Student: The target is glutathione transferase from Favolaschia claudopus: MVLKFYASPFPVAGGGIVALALAEKQAAFDFVPIDLKTKEQKTAEYMALNPFGKVPAINDDGFVMYESRAICRYVDEKFAGQGTTLVPKGTKERALVEQAVSVESMTLFPPLDKVVWEVVVKPERGLAPDQAIVGKGLKEISDTLDVYEGILGKHRYLAGDDFTLADLVHCGYLPFLVEKGVDIMTAKERPNVARWWNELMSRPTWVKLQAEGMKSTV
The starting design is a 94-residue minibinder: MFFSLIELWGFFREKGVNPSLNMEMFLVAYTLLQLLGGDKDKALEFYDKVDKMPEEEQKKVYAKVADKFKKKYGEEVSFEFVKKAVDEFVKVLV

The two are predicted to dock like this:
Amino acid sequence: MVLKFYASPFPVAGGGIVALALAEKQAAFDFVPIDLKTKEQKTAEYMALNPFGKVPAINDDGFVMYESRAICRYVDEKFAGQGTTLVPKGTKERALVEQAVSVESMTLFPPLDKVVWEVVVKPERGLAPDQAIVGKGLKEISDTLDVYEGILGKHRYLAGDDFTLADLVHCGYLPFLVEKGVDIMTAKERPNVARWWNELMSRPTWVKLQAEGMKSTV
Amino acid sequence: MFFSLIELWGFFREKGVNPSLNMEMFLVAYTLLQLLGGDKDKALEFYDKVDKMPEEEQKKVYAKVADKFKKKYGEEVSFEFVKKAVDEFVKVLV
């Protein structure tokens, strides 16, 4: 049985991260859309896959897991030898990928998640954003990008000279800010961040995913 | 009138300024604008009056901006920083 991938139909957020990893690995999968508007992710049936009631999740012939970044590691190993290697096998090279993913997850993502909640989710529910949360979040994101600028001045990507999971995990949520007109990723004073971001957004896998959306390979 | 931080961001960008270059200065500008009801004309009037004050009076006025900034963001900013941020903000407004 091919891997079942449960996510919203929109190729963004945690689902977008996993979908991009699947595309980079040229992995075969069956897409199972979850309707967030009807809160399908909060049903007992779905929560048997992810007890936190969130997308994404996978079911690989009875092996069930959730958490987008963990799923990407599983997918990279399951489809080893095809597509892009997302987590290199060398001890030091893998450690640098894990370091950079940890920075994304623990430093960049929390303020980013809060801003996206305030400017995307709350307005869809008729609620006004908390401007202090938005401002503080954008400042924390900007501070992290200042550090990235130095790193990306020494290496083409966040964990070295190759595209890895460290870069991929940035493609899920940051596009929400760009869509809202917050061009924080392409400031001319951070030319290395801007170059890096433009490379991510121009990857054939990303471009195809955004143009075609979430679709089963089989 | 600017009601949200993202709307002010767009205005700065239309004037050729990217707020990400100095987020703290941008947030000070936003704090001042909000104290003045989001009205840029009131911000220009405010600046005209305050710029003519002796420094010791400017410190008292800008302390209100610093206090609101600290309340919102948990960070202290000096009189010199607030004054610089407001001076730069007015350049964007004109």
């Amino acid at each position: 049985m091919v891997l079942k991938f449960y996510a919203s139909p929109f190729p963004v957020a945690g689902g977008g991260i996993v979908a991009l990893a699947l595309a980079e690995k040229q992995a075969a999968f069956d897409f199972v859309p979850i309707d967030l508007k009807t809160k399908e992710q909060k049903t007992a049936e779905y929560m048997a896959l992810n007890p936190f009631g969130k997308v994404p999740a996978i079911n690989d012939d009875g092996f069930v897991m959730y958490e987008s970044r963990a799923i990407c590691r599983y997918v990279d190993e399951k489809f080893a030898g095809q597509g892009t290697t997302l987590v290199p096998k060398g001890t030091k090279e893998r450690a640098l990928v894990e370091q950079a993913v940890s920075v994304e997850s623990m430093t960049l993502f929390p303020p980013l998640d809060k801003v996206v909640w305030e400017v995307v989710v709350k307005p869809e529910r008729g609620l006004a954003p908390d401007q202090a949360i938005v401002g503080k979040g954008l400042k924390e994101i900007s501070d992290t990008l200042d550090v990235y600028e130095g790193i990306l001045g020494k290496h083409r990507y966040l964990a070295g000279d190759d595209f890895t999971l460290a870069d991929l995990v940035h493609c899920g949520y940051l596009p929400f800010l760009v869509e809202k007109g917050v061009d924080i990723m392409t400031a001319k004073e951070r030319p290395n961040v801007a170059r890096w971001w433009n490379e991510l957004m121009s990857r054939p896998t990303w471009v195809k995913l955004q143009a075609e959306g979430m679709k089963s390979t089989v | 009138m600017f009601f949200s931080l993202i709307e002010l961001w767009g205005f700065f960008r239309e004037k050729g300024v990217n707020p990400s270059l100095n987020m703290e200065m941008f947030l000070v500008a936003y704090t001042l604008l909000q104290l003045l009801g989001g009205d840029k004309d009131k911000a220009l009037e405010f600046y005209d009056k305050v710029d003519k004050m002796p420094e010791e009076e400017q410190k008292k006025v800008y302390a209100k901006v610093a206090d609101k900034f600290k309340k919102k963001y948990g960070e202290e900013v000096s009189f010199e920083f607030v004054k610089k941020a407001v001076d730069e903000f007015v350049k964007v407004l004109v």
Where do they meet?

Tutor: The target site includes helical residues Val119 and Gln131 to Ser142, plus a mostly loop stretch from Lys180 to Arg190. The binder faces it with helices 1, 2 and 4 and nearby loops. All structures and outcomes here are model predictions, so experiments might show something different. Each candidate carries swaps in the binder and is compared with the working design, the best so far.

Student: Binder Tyr30, in helix 2, rests against target Gln131. Does the binder attach better after p.Tyr30Leu?

Tutor: No, it is predicted to attach far less well. No reliable bound arrangement emerges, so new contacts are unknown. Leucine may lack the broad ring face that suits Gln131.

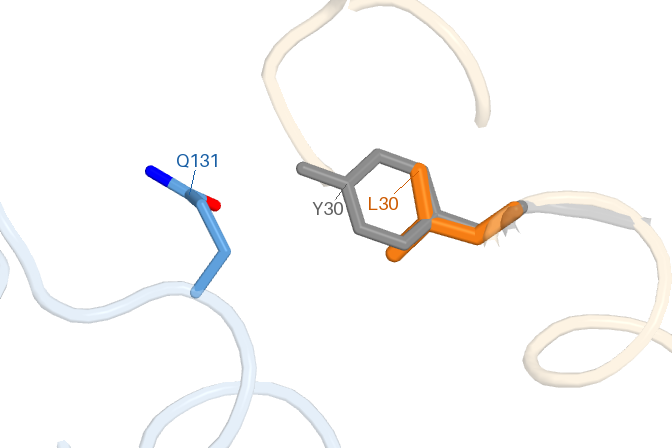
The p.Tyr30Leu variant overlaid on the earlier pose near target Gln131, with the old side chain gray, the new orange and target residues blue. Only one of the repeated predictions is pictured each time, with dashes for its possible hydrogen bonds; only those that persist from model to model count as bonds in the text.

Student: In helix 1, binder Trp9 touches target Leu138 and Val182 and hydrogen-bonds to Asp183. Is the effect of p.Trp9Tyr on affinity positive, negative or null?

Tutor: Negative, in the prediction, with an uncertain placement. Tyrosine's smaller ring probably struggles to cover the hydrophobic patch while also reaching Asp183.

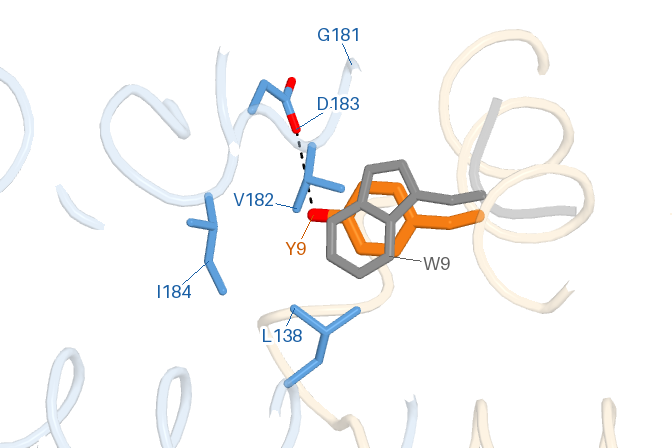
The p.Trp9Tyr swap beside target Leu138, Val182 and Asp183.

Student: In helix 2, binder Met23 lies against target Leu138 and Lys139, and binder Glu24 forms a salt bridge with that lysine. True or false: p.Met23Trp + p.Glu24Gln binds less tightly than the working design.

Tutor: True, computed binding is far weaker, and the complex is poorly defined. Bulky tryptophan may crowd the target helix, but the swaps' effects cannot be separated.

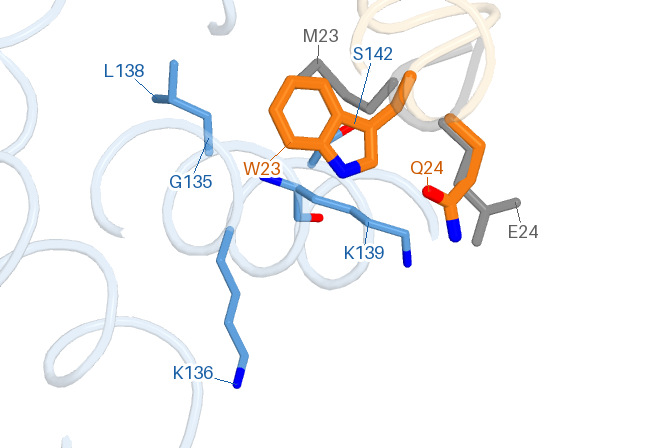
The p.Met23Trp + p.Glu24Gln variant overlaid on the earlier pose near target Leu138 and Lys139.

Student: Back at binder Trp9, with its hydrogen bond to target Asp183, sort p.Trp9Phe: stronger binder, weaker binder or no change.

Tutor: A much weaker predicted binder, with no dependable pose. Phenylalanine is smaller and, unlike tyrosine, cannot donate a hydrogen bond, which may explain the steeper loss.

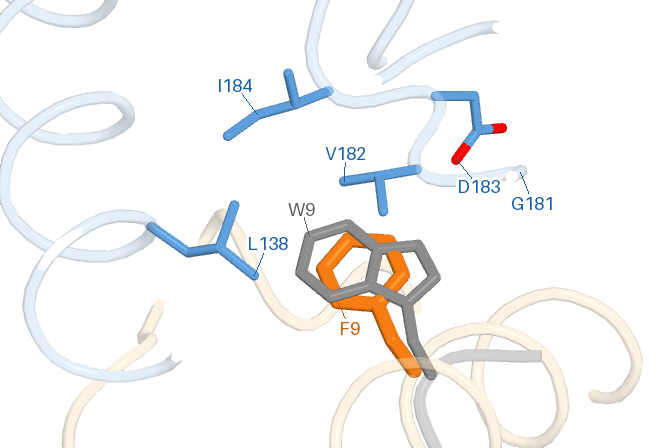
The p.Trp9Phe swap beside target Leu138, Val182 and Asp183.

Student: Binder Met23 and Glu24 both touch target Lys139. Will the target be bound less tightly after p.Met23Tyr + p.Glu24Met?

Tutor: Yes, far less tightly, as modelled. Contacts are unresolved. A rigid ring may fit poorly where methionine can bend, though either swap could be responsible.

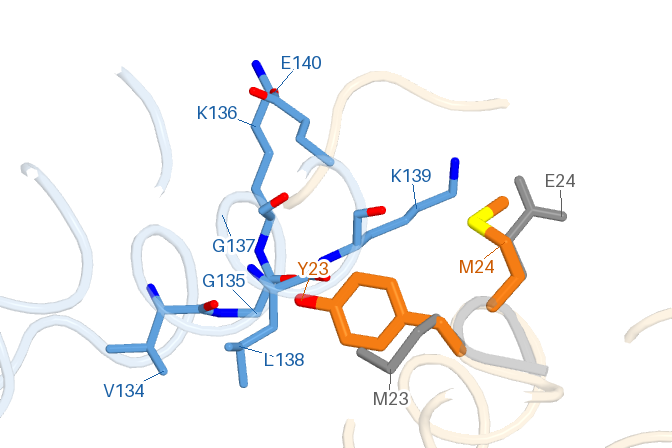
The p.Met23Tyr + p.Glu24Met variant overlaid on the earlier pose near target Gly135, Leu138 and Lys139.

Student: Does p.Met23Phe alone, replacing the methionine against target Leu138 and Lys139, improve attachment?

Tutor: No, predicted attachment is far poorer, with no settled pose. A ring here is damaging by itself, suggesting that the space suits a slender, flexible chain.

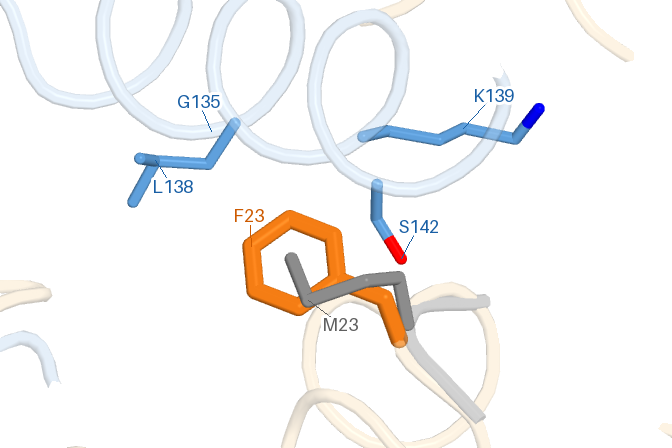
The p.Met23Phe swap beside target Leu138, Lys139 and Ser142.

Student: Binder Ile6, in helix 1, nestles against target Val119 and Val182. Is p.Ile6Glu positive, negative or null for affinity?

Tutor: Strongly negative, by prediction. The binder's position is unclear, but burying a charge between two valines would probably be costly.

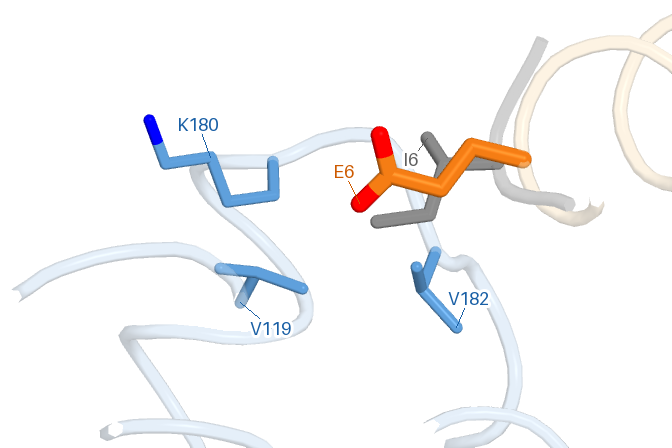
The p.Ile6Glu swap beside target Val119, Lys180 and Val182.

Student: Binder Glu24 pairs with target Lys139, and binder Tyr30 meets target Gln131. True or false: p.Glu24Gln + p.Tyr30Asn loosens binding.

Tutor: True, expected binding drops sharply, and no trustworthy complex appears. Losing the ring is a plausible cause, as with leucine at position 30, although this pair does not isolate it.

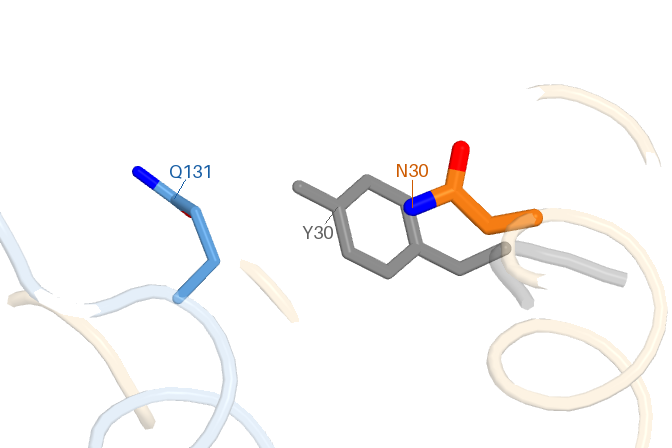
The p.Tyr30Asn swap near target Gln131, with the variant overlaid on the earlier pose.

Student: Where does p.Ile6Tyr belong, given isoleucine's contact with the two target valines: stronger, weaker or unchanged?

Tutor: Weaker, in the model, and without a reliable placement. Tyrosine may be too bulky, though its ring probably suits this greasy patch better than a charge does.

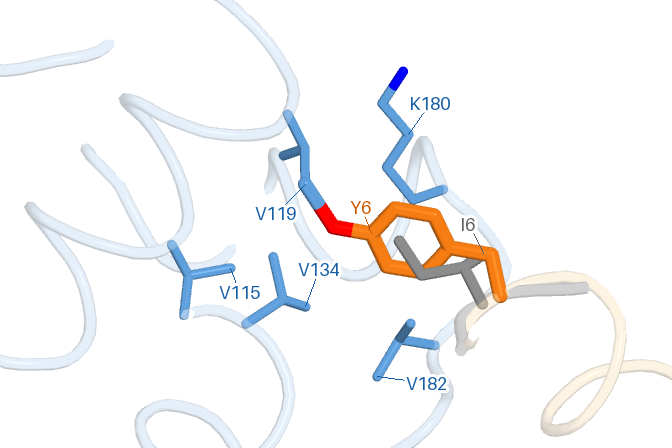
The p.Ile6Tyr swap beside target Val119, Val134 and Val182.

Student: Binder loop residue Asn18 only grazes target Asp183 and Ala187. Will p.Asn18Leu weaken the hold?

Tutor: Yes, the predicted hold is far weaker, and the pose is uncertain. Such light contacts do not explain that. Perhaps asparagine's polar amide helps position the loop.

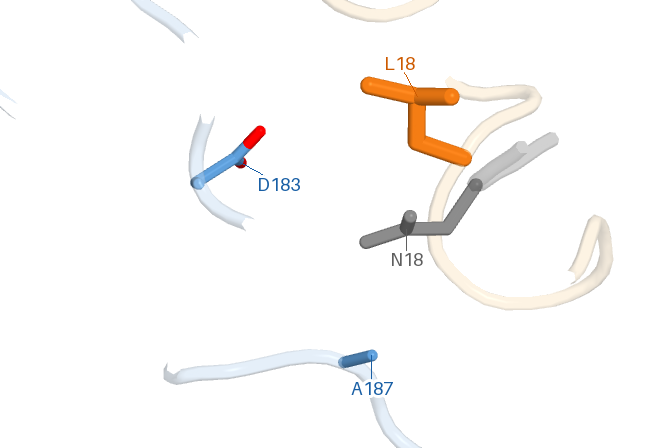
The p.Asn18Leu swap beside target Asp183 and Ala187.

Student: Does the binder attach better with p.Glu24Phe, which replaces a salt-bridge partner of target Lys139?

Tutor: No, it is expected to attach far less well, with no clear docking. The lost charge need not be the cause, since a large hydrophobic ring may simply suit this polar spot badly.

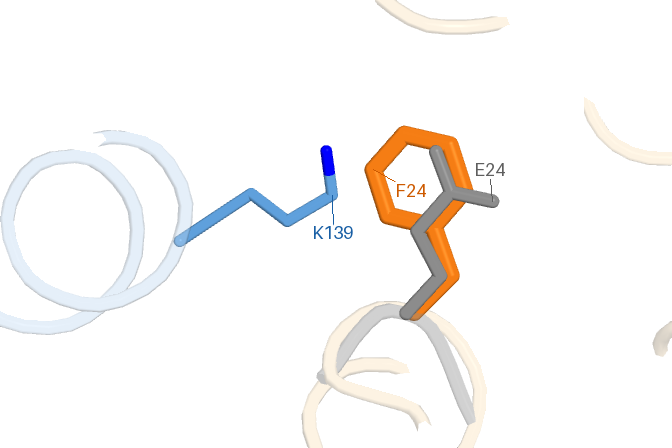
The p.Glu24Phe swap beside target Lys139.

Student: Binder Lys72, in helix 4, hardly reaches target Ala132. Is the effect of p.Lys72Tyr positive, negative or null?

Tutor: Positive, with a large predicted gain in affinity. Tyr72 settles against Ala132, and its ring probably covers the small methyl group better than lysine can. This candidate becomes the working design.

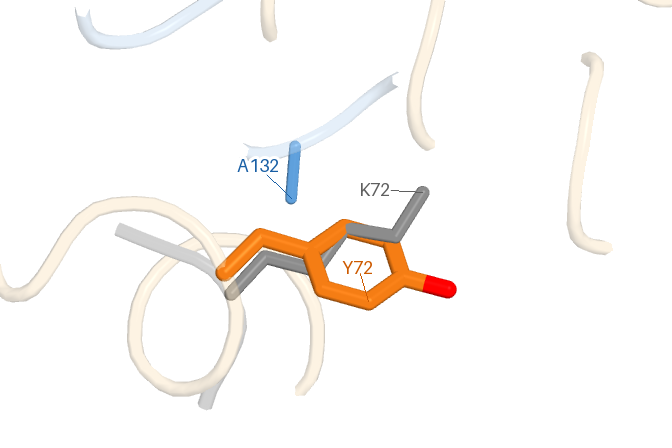
The p.Lys72Tyr swap beside target Ala132.

Student: Binder Leu27, in helix 2, sits against target Gly135 and Lys139. True or false: adding p.Leu27Tyr makes binding less tight.

Tutor: True, far less tight in the prediction, with no convincing pose. Glycine lets a neighbouring helix come close, which may leave no room for tyrosine.

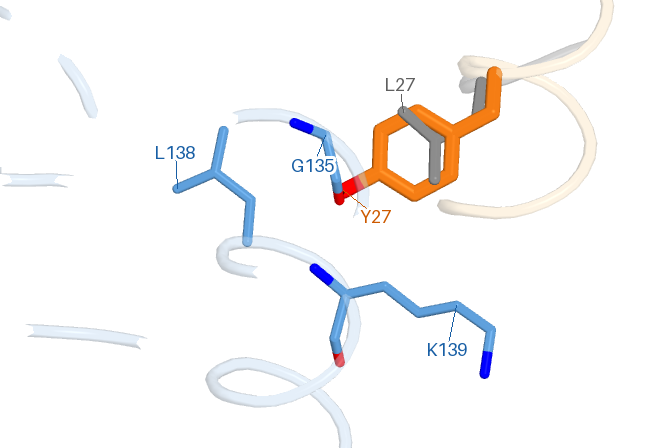
The p.Leu27Tyr swap beside target Gly135, Leu138 and Lys139.

Student: Binder loop residue Leu21 leans on target Glu189. Sort p.Leu21Val: stronger, weaker or no change.

Tutor: Stronger, as computed. Val21 keeps that contact, and binder Asn18 gains a hydrogen bond to the backbone of target Asp183. The shorter side chain may let the loop seat better. The working design now carries Val21 and Tyr72.

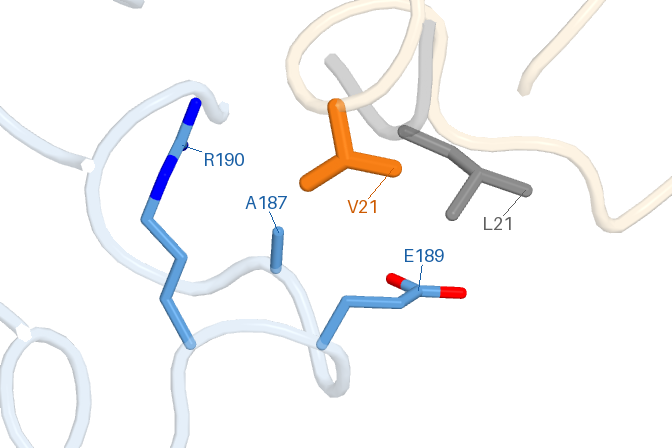
The p.Leu21Val swap beside target Ala187, Glu189 and Arg190.

Student: Will the target be held less tightly after p.Glu24Lys, which reverses the charge paired with target Lys139?

Tutor: No, predicted binding is about equal, so the working design keeps Glu24. Lys24 loses the salt bridge but still touches Lys139. That bridge seems dispensable in this design, and a long, flexible polar chain may be enough.

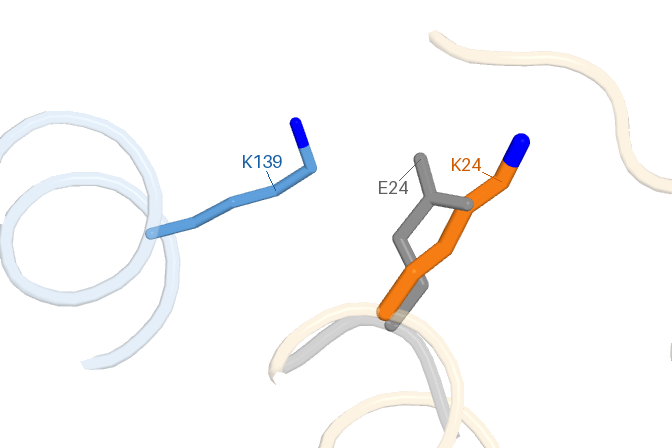
The p.Glu24Lys swap beside target Lys139.

Student: Binder Trp9 now touches target Ile184 as well as Leu138 and Val182, and still bonds to Asp183. Does p.Trp9Val improve attachment?

Tutor: No, modelled attachment is much worse, and the interface is unresolved. Valine can neither supply the hydrogen bond nor, presumably, span the patch.

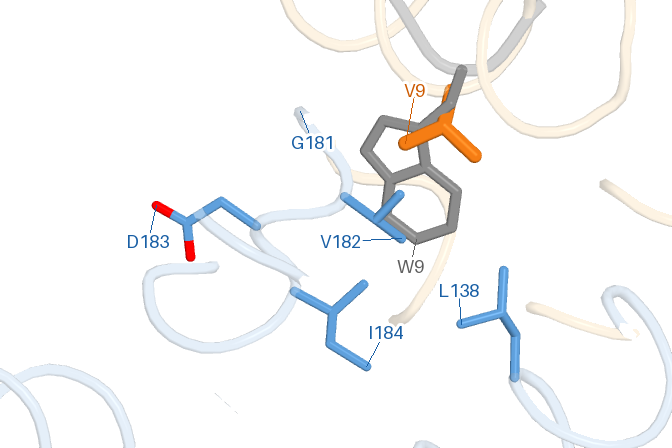
The p.Trp9Val swap beside target Leu138, Val182, Asp183 and Ile184.

Student: Binder loop residue Phe3 brushes target Gln131, and binder Tyr30 rests on it. Is p.Phe3Lys + p.Tyr30Trp positive, negative or null?

Tutor: Positive for predicted affinity, and both swaps join the working design. Lys3 only skims Gln131, while Trp30 lies against it. A broader ring may help, but neither swap is tested alone, so neither can take the credit.

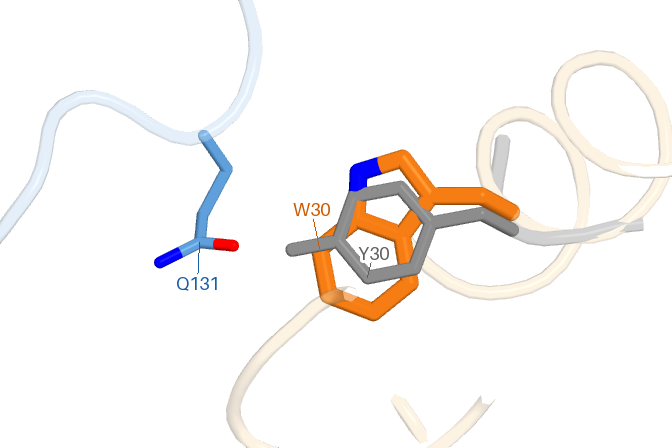
The p.Tyr30Trp swap beside target Gln131.

Student: Binder loop residue Ser4 scarcely meets target Gln131, while binder Arg13, in helix 1, forms a salt bridge with target Asp183. True or false: p.Ser4Glu + p.Arg13Tyr binds less tightly.

Tutor: True, computed binding is far weaker, with no credible pose, so neither swap is kept. Losing the salt bridge may matter, though the added glutamate could also hurt.

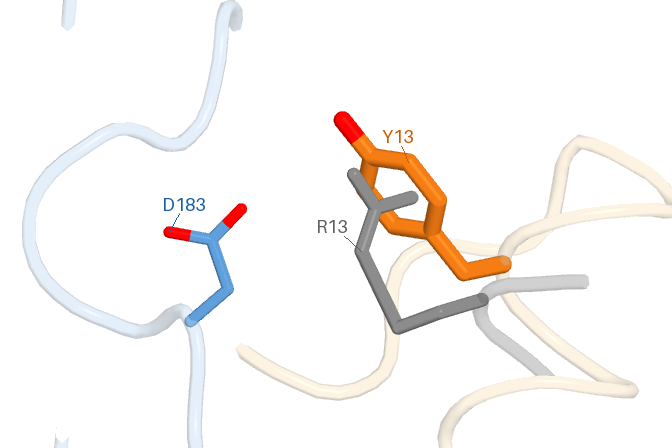
The p.Arg13Tyr swap beside target Asp183.

Student: Which design ranks highest overall?

Tutor: The one carrying p.Phe3Lys + p.Leu21Val + p.Tyr30Trp + p.Lys72Tyr. It has a confidently modelled interface and is predicted to bind far better than the start. Its sequence is: MFKSLIELWGFFREKGVNPSVNMEMFLVAWTLLQLLGGDKDKALEFYDKVDKMPEEEQKKVYAKVADKFKKYYGEEVSFEFVKKAVDEFVKVLV

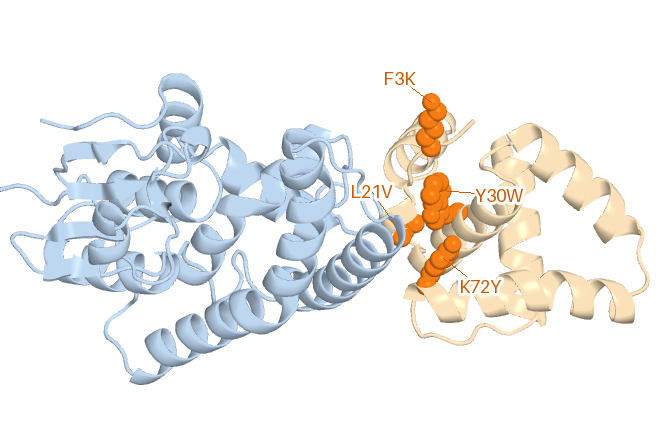
The whole final complex, with the target pale blue, the binder pale orange and side chains that differ from the start as orange spheres.

Student: What does this target want from a binder?

Tutor: On binder helix 1, the predictions favor Ile6 against the target's valines, and Trp9, which combines broad hydrophobic cover with a hydrogen bond to target Asp183. Binder Arg13 pairs with the same aspartate. On helix 2, they favor nonaromatic hydrophobic chains at Met23 and Leu27, a flexible charged chain at 24, and an aromatic ring at 30, facing target Gln131.

In the binder's loop, they favor polar Asn18 and compact Val21, with Ser20 hydrogen-bonding to target Ser142 and Arg190. On helix 4, they favor Tyr72 beside Tyr73, both covering target Ala132, while nearby binder Glu75 pairs with target Lys139.

The predictions argue against shrinking binder Trp9, putting glutamate or tyrosine at 6, placing leucine at 18, removing the ring at 30, or adding rings at 23, 24 or 27.